The target is a TubC N-terminal docking domain-containing protein from Comamonadaceae.

Target sequence: MTPESILELLWAQGFTVCLVERYRLAVSPASTLQDSQRELLRANKAAIVAALREADSIIADLLKAAMLACDHHGDNPAAREAMCADCLATPPHLRADLLAHFKQTYRGQA

Starting nanobody, numbered sequentially along the chain: QVQLVESGGGLVQAGGSLRLSCAASGSIGSNNEMGWYRQAPGKQRELVAAIDDDDLETYADSVKGRFTLSRDNAKNTVYLQMNSLKPEDTAVYYCNVKDDGDYWGQGTQVTVSS

Backbone model:
């Protein structure tokens, strides 16, 4: 399985998977995590870490693109905060699509 | 054999912080897991956080984002940093080490007052 499909599967099963200090995986909830799911994470750890690091690297660009969109529309501070929250709530495996959408919609960013 | 020495519990106001420590003495085998469980009066013991020898961390949903587990391999010590504490975090916290054996600390009381 690809790391993105593993993340999608676990997300659909109700788990949160994230990085700790850029190199370790943290998973919650612990109480429902089965041995087969632990084995899936362990066997694919490097690929999942790389995918999550890439998703983290996109966040700065995603927020920058979202703020340029807010600048274009003259959004007030409350609307900007809501946009930031929406971007940060985007699951890691979907962030690249959202960034591409902003870039396509607001061509000619500085 | 593995002996576990826990410290860092106590009484704290809601919103406060505590740091639990668990030092393991003796030889810890490969394929180990170190972590913390807790038990509140009248409730079953639950896994709070654990880290295995591949550095996979697991957390209870009720503590994610508030509690952070770390370890110092040179000291064979695992830490639990507990921030934004709530009254429902009140429990006895037990250090646990699993390898070929299964070892438990005596527990340290954490009490969070409103």
């Amino acid at each position: 399985m690809t790391p993105e499909s593993i993340l999608e599967l676990l997300w659909a099963q109700g788990f949160t998977v994230c990085l700790v200090e850029r190199y370790r995986l943290a998973v919650s909830p612990a109480s429902t995590l089965q041995d087969s799911q632990r084995e899936l994470l362990r066997a694919n750890k490097a690929a999942i870490v790389a995918a999550l690091r890439e998703a983290d690297s996109i966040i700065a660009d995603l927020l920058k693109a979202a703020m340029l969109a807010c600048d274009h529309h003259g959004d007030n501070p409350a609307a900007r905060e809501a946009m930031c929250a929406d971007c940060l709530a985007t699951p890691p495996h979907l962030r690249a699509d959202l960034l591409a959408h902003f870039k396509q919609t607001y061509r000619g960013q500085a | 054999q593995v002996q576990l020495v826990e410290s860092g519990g106590g009484l704290v106001q809601a919103g406060g912080s505590l740091r639990l420590s668990c030092a393991a003495s003796g030889s810890i085998g490969s394929n180990n897991e170190m972590g913390w469980y807790r038990q509140a009066p009248g409730k079953q013991r639950e896994l709070v956080a654990a880290i295995d020898d591949d550095d996979l961390e697991t957390y209870a949903d009720s503590v994610k984002g508030r509690f952070t587990l770390s370890r110092d391999n040179a000291k064979n010590t695992v830490y639990l940093q507990m921030n934004s504490l709530k009254p429902e975090d009140t429990a006895v916290y037990y250090c646990n080490v699993k390898d070929d054996g299964d070892y438990w600390g005596q527990g340290t009381q954490v009490t969070v007052s409103s």

All structures and binding effects described here are computed predictions, and none has been measured.

## Variant 1: L56I

L56I, in the nanobody's CDR2, leaves predicted binding essentially unchanged. Neither the starting design nor this variant settles into a reliable pose, so the comparison says little about what the position prefers. The starting design remains the current lead.

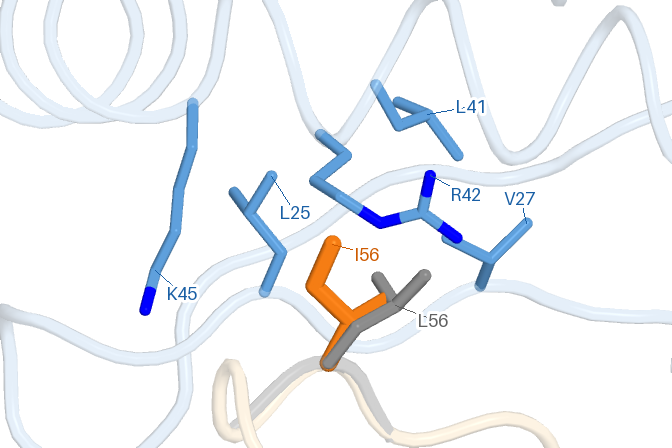
L56I near target L25, V27, L41, R42 and K45, with the old side chain in gray, the new one in orange and target residues in blue. Each close-up shows one of several predicted models, with close polar atoms joined by dashes; the text goes by what most predictions agree on, which may be fewer bonds.

## Variant 2: D54K

D54K, also in CDR2, is predicted to boost binding greatly. A defined complex now appears, with the new lysine lying against target R42 and making a backbone hydrogen bond with target K45. Charge pairing cannot explain this, since both partners are basic. Lysine's long aliphatic stem may suit the surface, or it may help to break up the nanobody's run of aspartates at 52–55. This becomes the current lead.

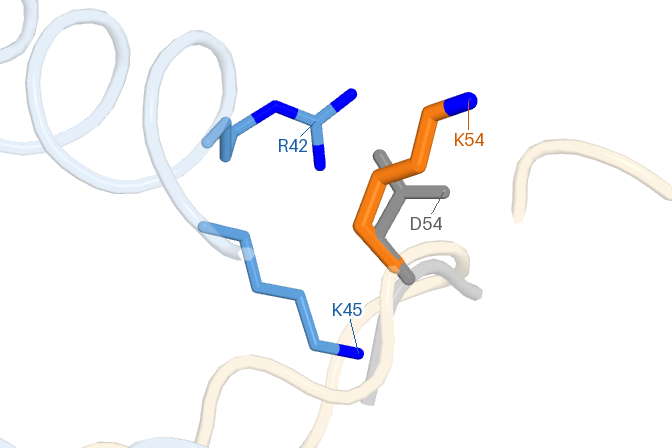
D54K beside target R42 and K45.

## Variant 3: L56D

With L56D, predicted binding is sharply reduced. The leucine sits against target L25 and L41, and with aspartate there is no longer a dependable pose. Placing a carboxylate against these hydrophobic residues probably costs both packing and solvation.

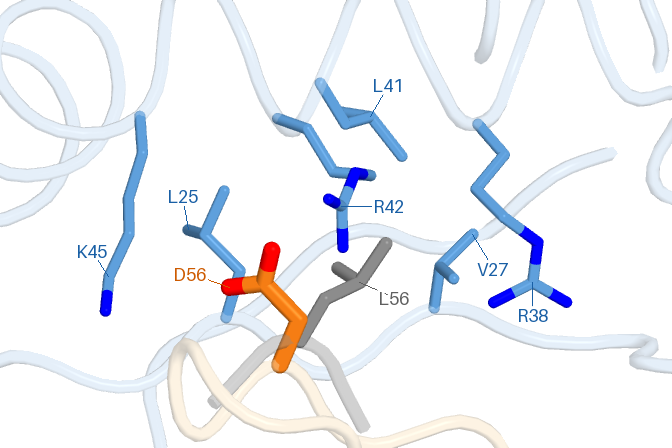
L56D laid onto the earlier design's pose, among target L25, V27, R38, L41, R42 and K45.

## Variant 4: E57W

E57W is predicted to diminish binding severely. In the lead, this CDR2 glutamate rests on target V20, R24 and A26 and forms a salt bridge with R24, while its main chain hydrogen-bonds to that of target L25 and V27. Tryptophan leaves the placement uncertain, perhaps because its rings are hard to accommodate where the backbones come so close.

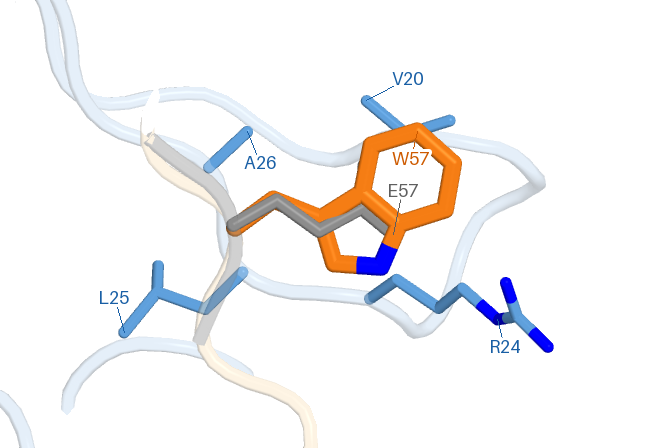
E57W next to target V20, R24, L25 and A26.

## Variant 5: L56F

Predicted binding falls steeply with L56F, and the model cannot place the nanobody reliably. Phenylalanine is hydrophobic like the leucine it replaces, so the site at target L25 and L41 appears to select for size and shape as well.

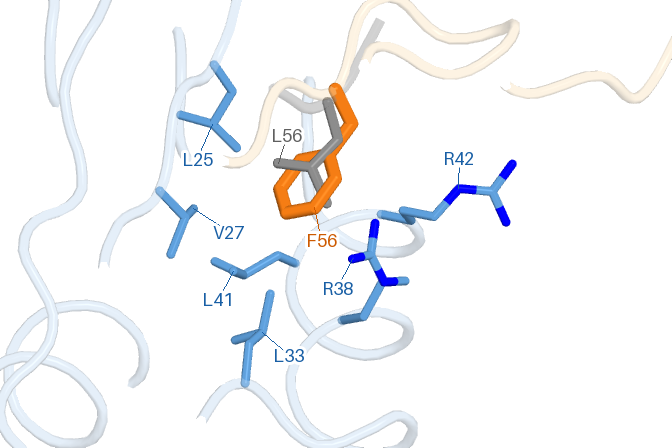
L56F among target L25, V27, L33, R38, L41 and R42.

## Variant 6: D52S+E57R

D52S+E57R greatly reduces predicted binding. The pair removes two CDR2 salt bridges, from D52 to target R42 and from E57 to target R24, and no clear pose survives. Arginine at 57 would also put like charges together, though the two substitutions cannot be separated here.

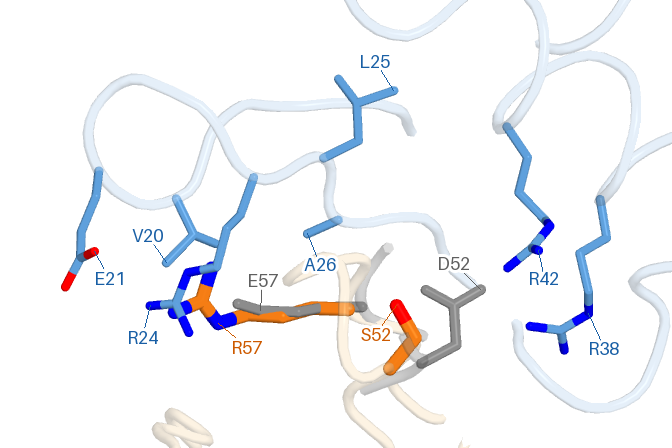
D52S+E57R laid onto the earlier design's pose, with target V20, E21, R24, L25, A26, R38 and R42.

## Variant 7: I51W+E57L

I51W+E57L is predicted to diminish binding heavily. Nanobody I51 only grazes target R24, whereas E57 pairs with it, and the double variant has no well-defined complex. A tryptophan at the base of CDR2 could distort the loop, but this variant alone cannot show which substitution is responsible.

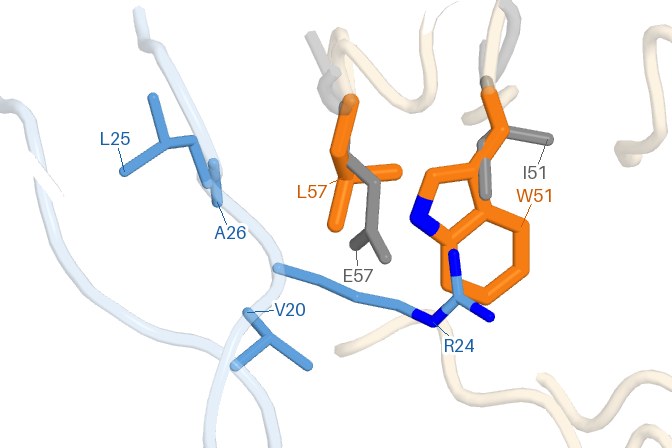
I51W+E57L near target V20, R24, L25 and A26.

## Variant 8: D53G

Predicted binding is reduced by D53G. The CDR2 aspartate forms a salt bridge with target R42, while glycine makes no lasting contact. Elsewhere, nanobody E33 loses its salt bridge with target R38 and nanobody T58 leaves target V27, although framework K64 gains contact with target S28. The lost charge pair and a looser loop are both plausible causes.

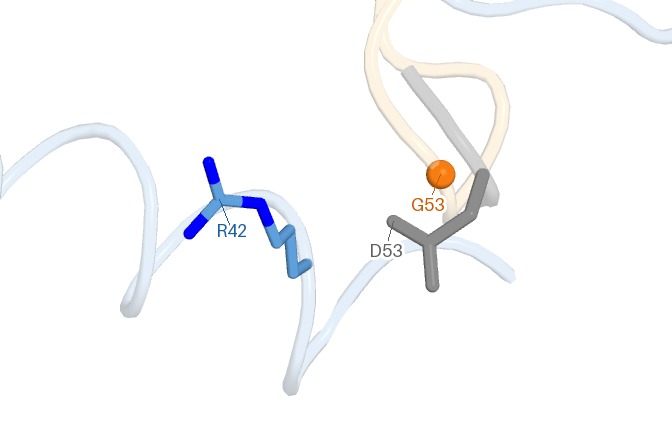
D53G beside target R42.

## Variant 9: T58A

T58A is predicted to boost binding. The CDR2 threonine touches target V27 and A30; alanine keeps only the A30 contact, and nanobody L56 now also reaches target R38. The smaller side chain may let the loop seat more comfortably. This variant, carrying D54K+T58A, becomes the current lead.

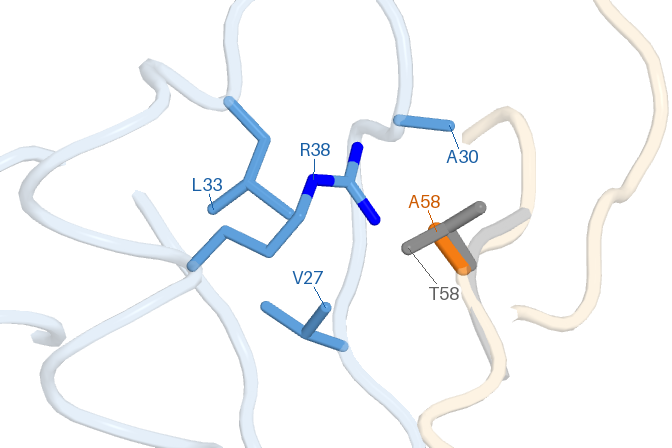
T58A with target V27, A30, L33 and R38.

## Variant 10: E57F+Y59N

For E57F+Y59N, predicted binding is much reduced, and the pose becomes unreliable. Both CDR2 residues lie against target A26 in the lead and pair with the target's main chain, E57 at L25 and V27, and Y59 at V27 and A30. Adding a ring at one position and removing it at the other may upset this pairing, though either change could suffice.

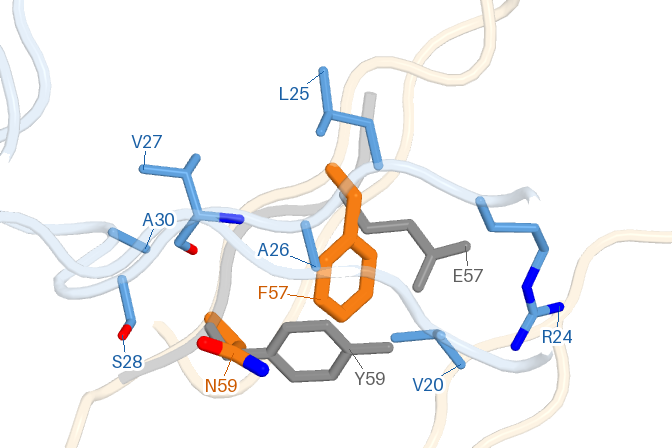
E57F+Y59N laid onto the earlier design's pose, along target V20, R24, L25, A26, V27, S28 and A30.

## Variant 11: K54D

Restoring aspartate with K54D is predicted to diminish binding, although a pose persists in this background. D54 touches target R42 and forms a salt bridge with it, but the backbone hydrogen bond with target K45 disappears. Nanobody D53 loses its own bridge to R42, so the new charge pair seems merely to replace an existing one. Nanobody L56 also leaves R42, E57 shifts its packing from target R24 to V20, and D55 comes against R24.

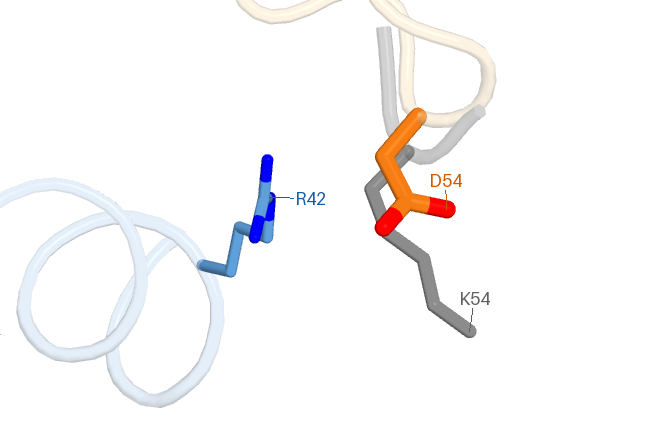
K54D beside target R42.

## Variant 12: E33N

E33N, in CDR1, makes no appreciable difference to predicted binding. In the current lead the glutamate only brushes target R38, and asparagine has no persistent contact, so little seems to be lost with the charge. The substitution is not kept.

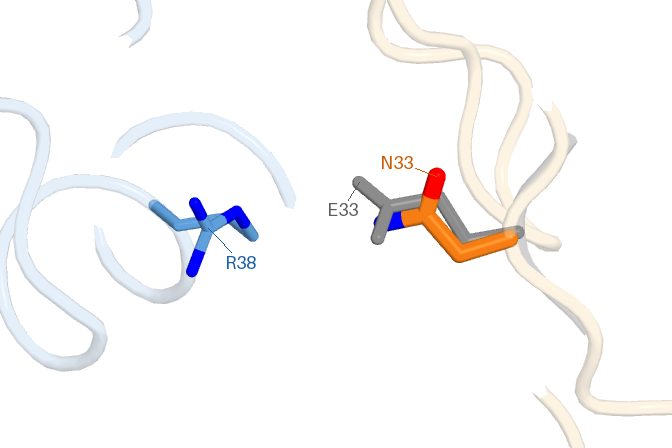
E33N near target R38.

## Variant 13: E57R

On its own, E57R is predicted to diminish binding drastically. The glutamate's salt bridge with target R24 gives way to a likely repulsion, and the nanobody has no settled position. This substitution could therefore have accounted for the result of D52S+E57R, leaving the effect of D52S unknown.

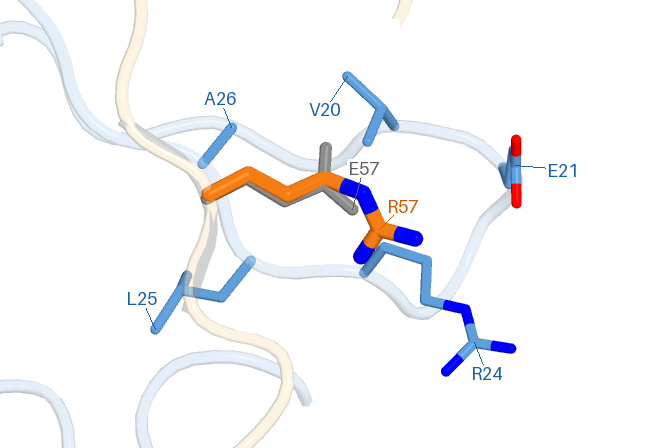
E57R with target V20, E21, R24, L25 and A26.

## Variant 14: E57N

E57N also leaves predicted binding far lower, with no trustworthy pose. Asparagine is neither bulky nor positive, but it cannot form the salt bridge with target R24. Being short and polar, it probably offers little packing against target R24 and A26 in return.

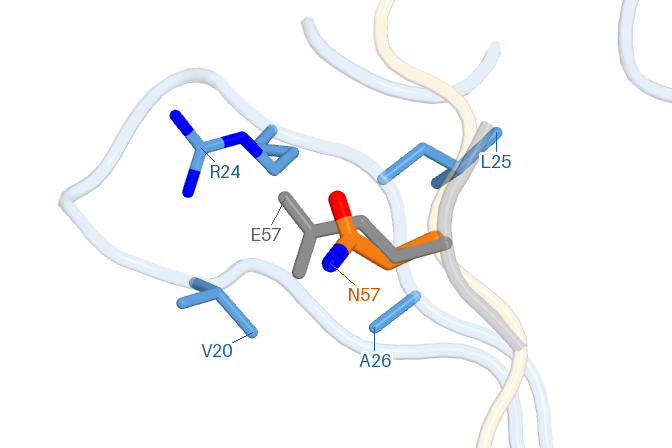
E57N next to target V20, R24, L25 and A26.

## Variant 15: E33S+L56Y

E33S+L56Y brings a large drop in predicted binding and loses the defined pose. Nanobody E33 has only a glancing contact with target R38, whereas L56 nestles among target L25, R38, L41 and R42. Given the results of E33N and L56F, the tyrosine is the likelier cause, although it is not tested alone.

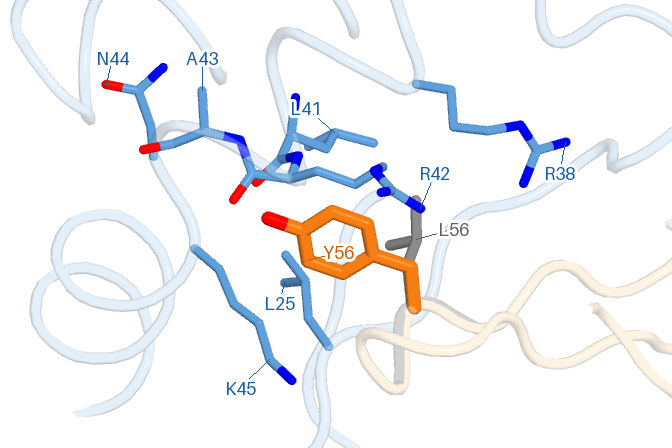
L56Y laid onto the earlier design's pose, with target L25, R38, L41, R42, A43, N44 and K45.

## Variant 16: E33I+E57L

Predicted binding is improved by E33I+E57L. Isoleucine packs against target R38, which the glutamate hardly reached. Leucine at 57 gives up the salt bridge but covers target V20 as well as R24 and A26, and keeps the main-chain bonds to L25 and V27. Meanwhile, nanobody D55 forms a salt bridge with target R24 and a backbone hydrogen bond with K45, and nanobody D52 packs against target R42.

Position 57 can thus do without an acid, apparently when its side chain packs well and a neighbor pairs with R24. That casts suspicion on I51W in the earlier I51W+E57L variant, though the backgrounds differ. Neither of the present substitutions can be credited alone, and both are carried forward.

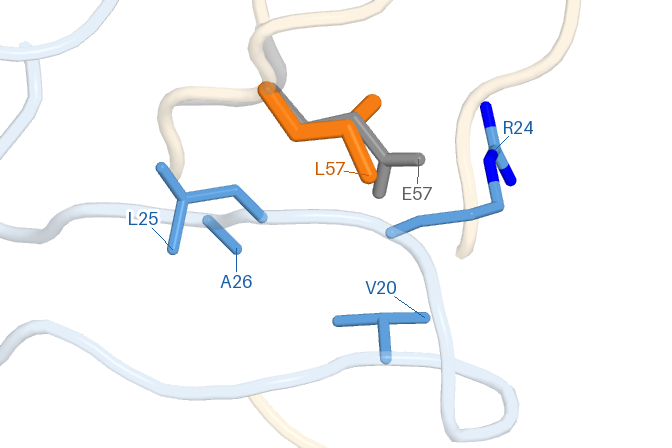
E57L against target V20, R24, L25 and A26.

## The final design

The best design overall carries E33I+D54K+E57L+T58A. It has a confidently modelled interface and far better predicted binding than the starting nanobody.

Final sequence: QVQLVESGGGLVQAGGSLRLSCAASGSIGSNNIMGWYRQAPGKQRELVAAIDDKDLLAYADSVKGRFTLSRDNAKNTVYLQMNSLKPEDTAVYYCNVKDDGDYWGQGTQVTVSS

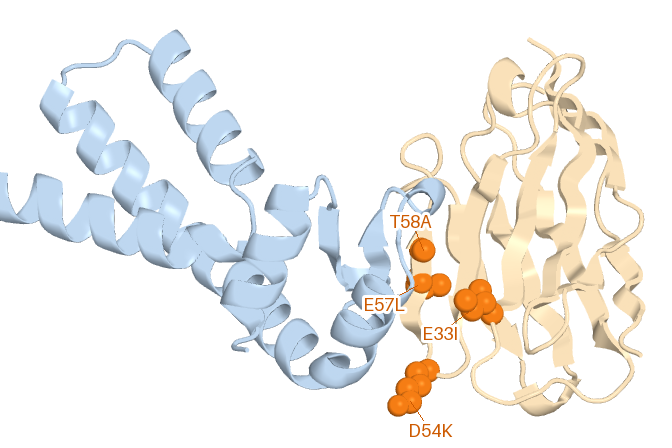
The whole final complex, with the target in pale blue, the nanobody in pale orange and side chains that differ from the start as orange spheres.

## What this target wants

The predictions favor an interface carried by CDR2, with the main chain of nanobody residues 57 and 59 bonded to target L25, V27 and A30. Leucine is favored at nanobody position 56, against target L25, R38 and L41. Position 57 accepts glutamate or, together with I33 on target R38, leucine. Alanine is preferred to threonine at 58, and Y59 lies on target A26. Framework contacts extend the site, including hydrogen bonds from D61 and K64 to target S28.

Around this core, the favored design meets target R42 with D52 and D53 and target R24 with D55. More acid is not automatically better, since lysine outperforms aspartate at 54 despite lying near R42.

The predictions argue against aspartate or aromatic rings at nanobody position 56, against tryptophan, arginine or asparagine at 57, and against glycine at 53. I51W, D52S, E57F and Y59N appear only in unfavorable pairs, so their individual effects remain uncertain.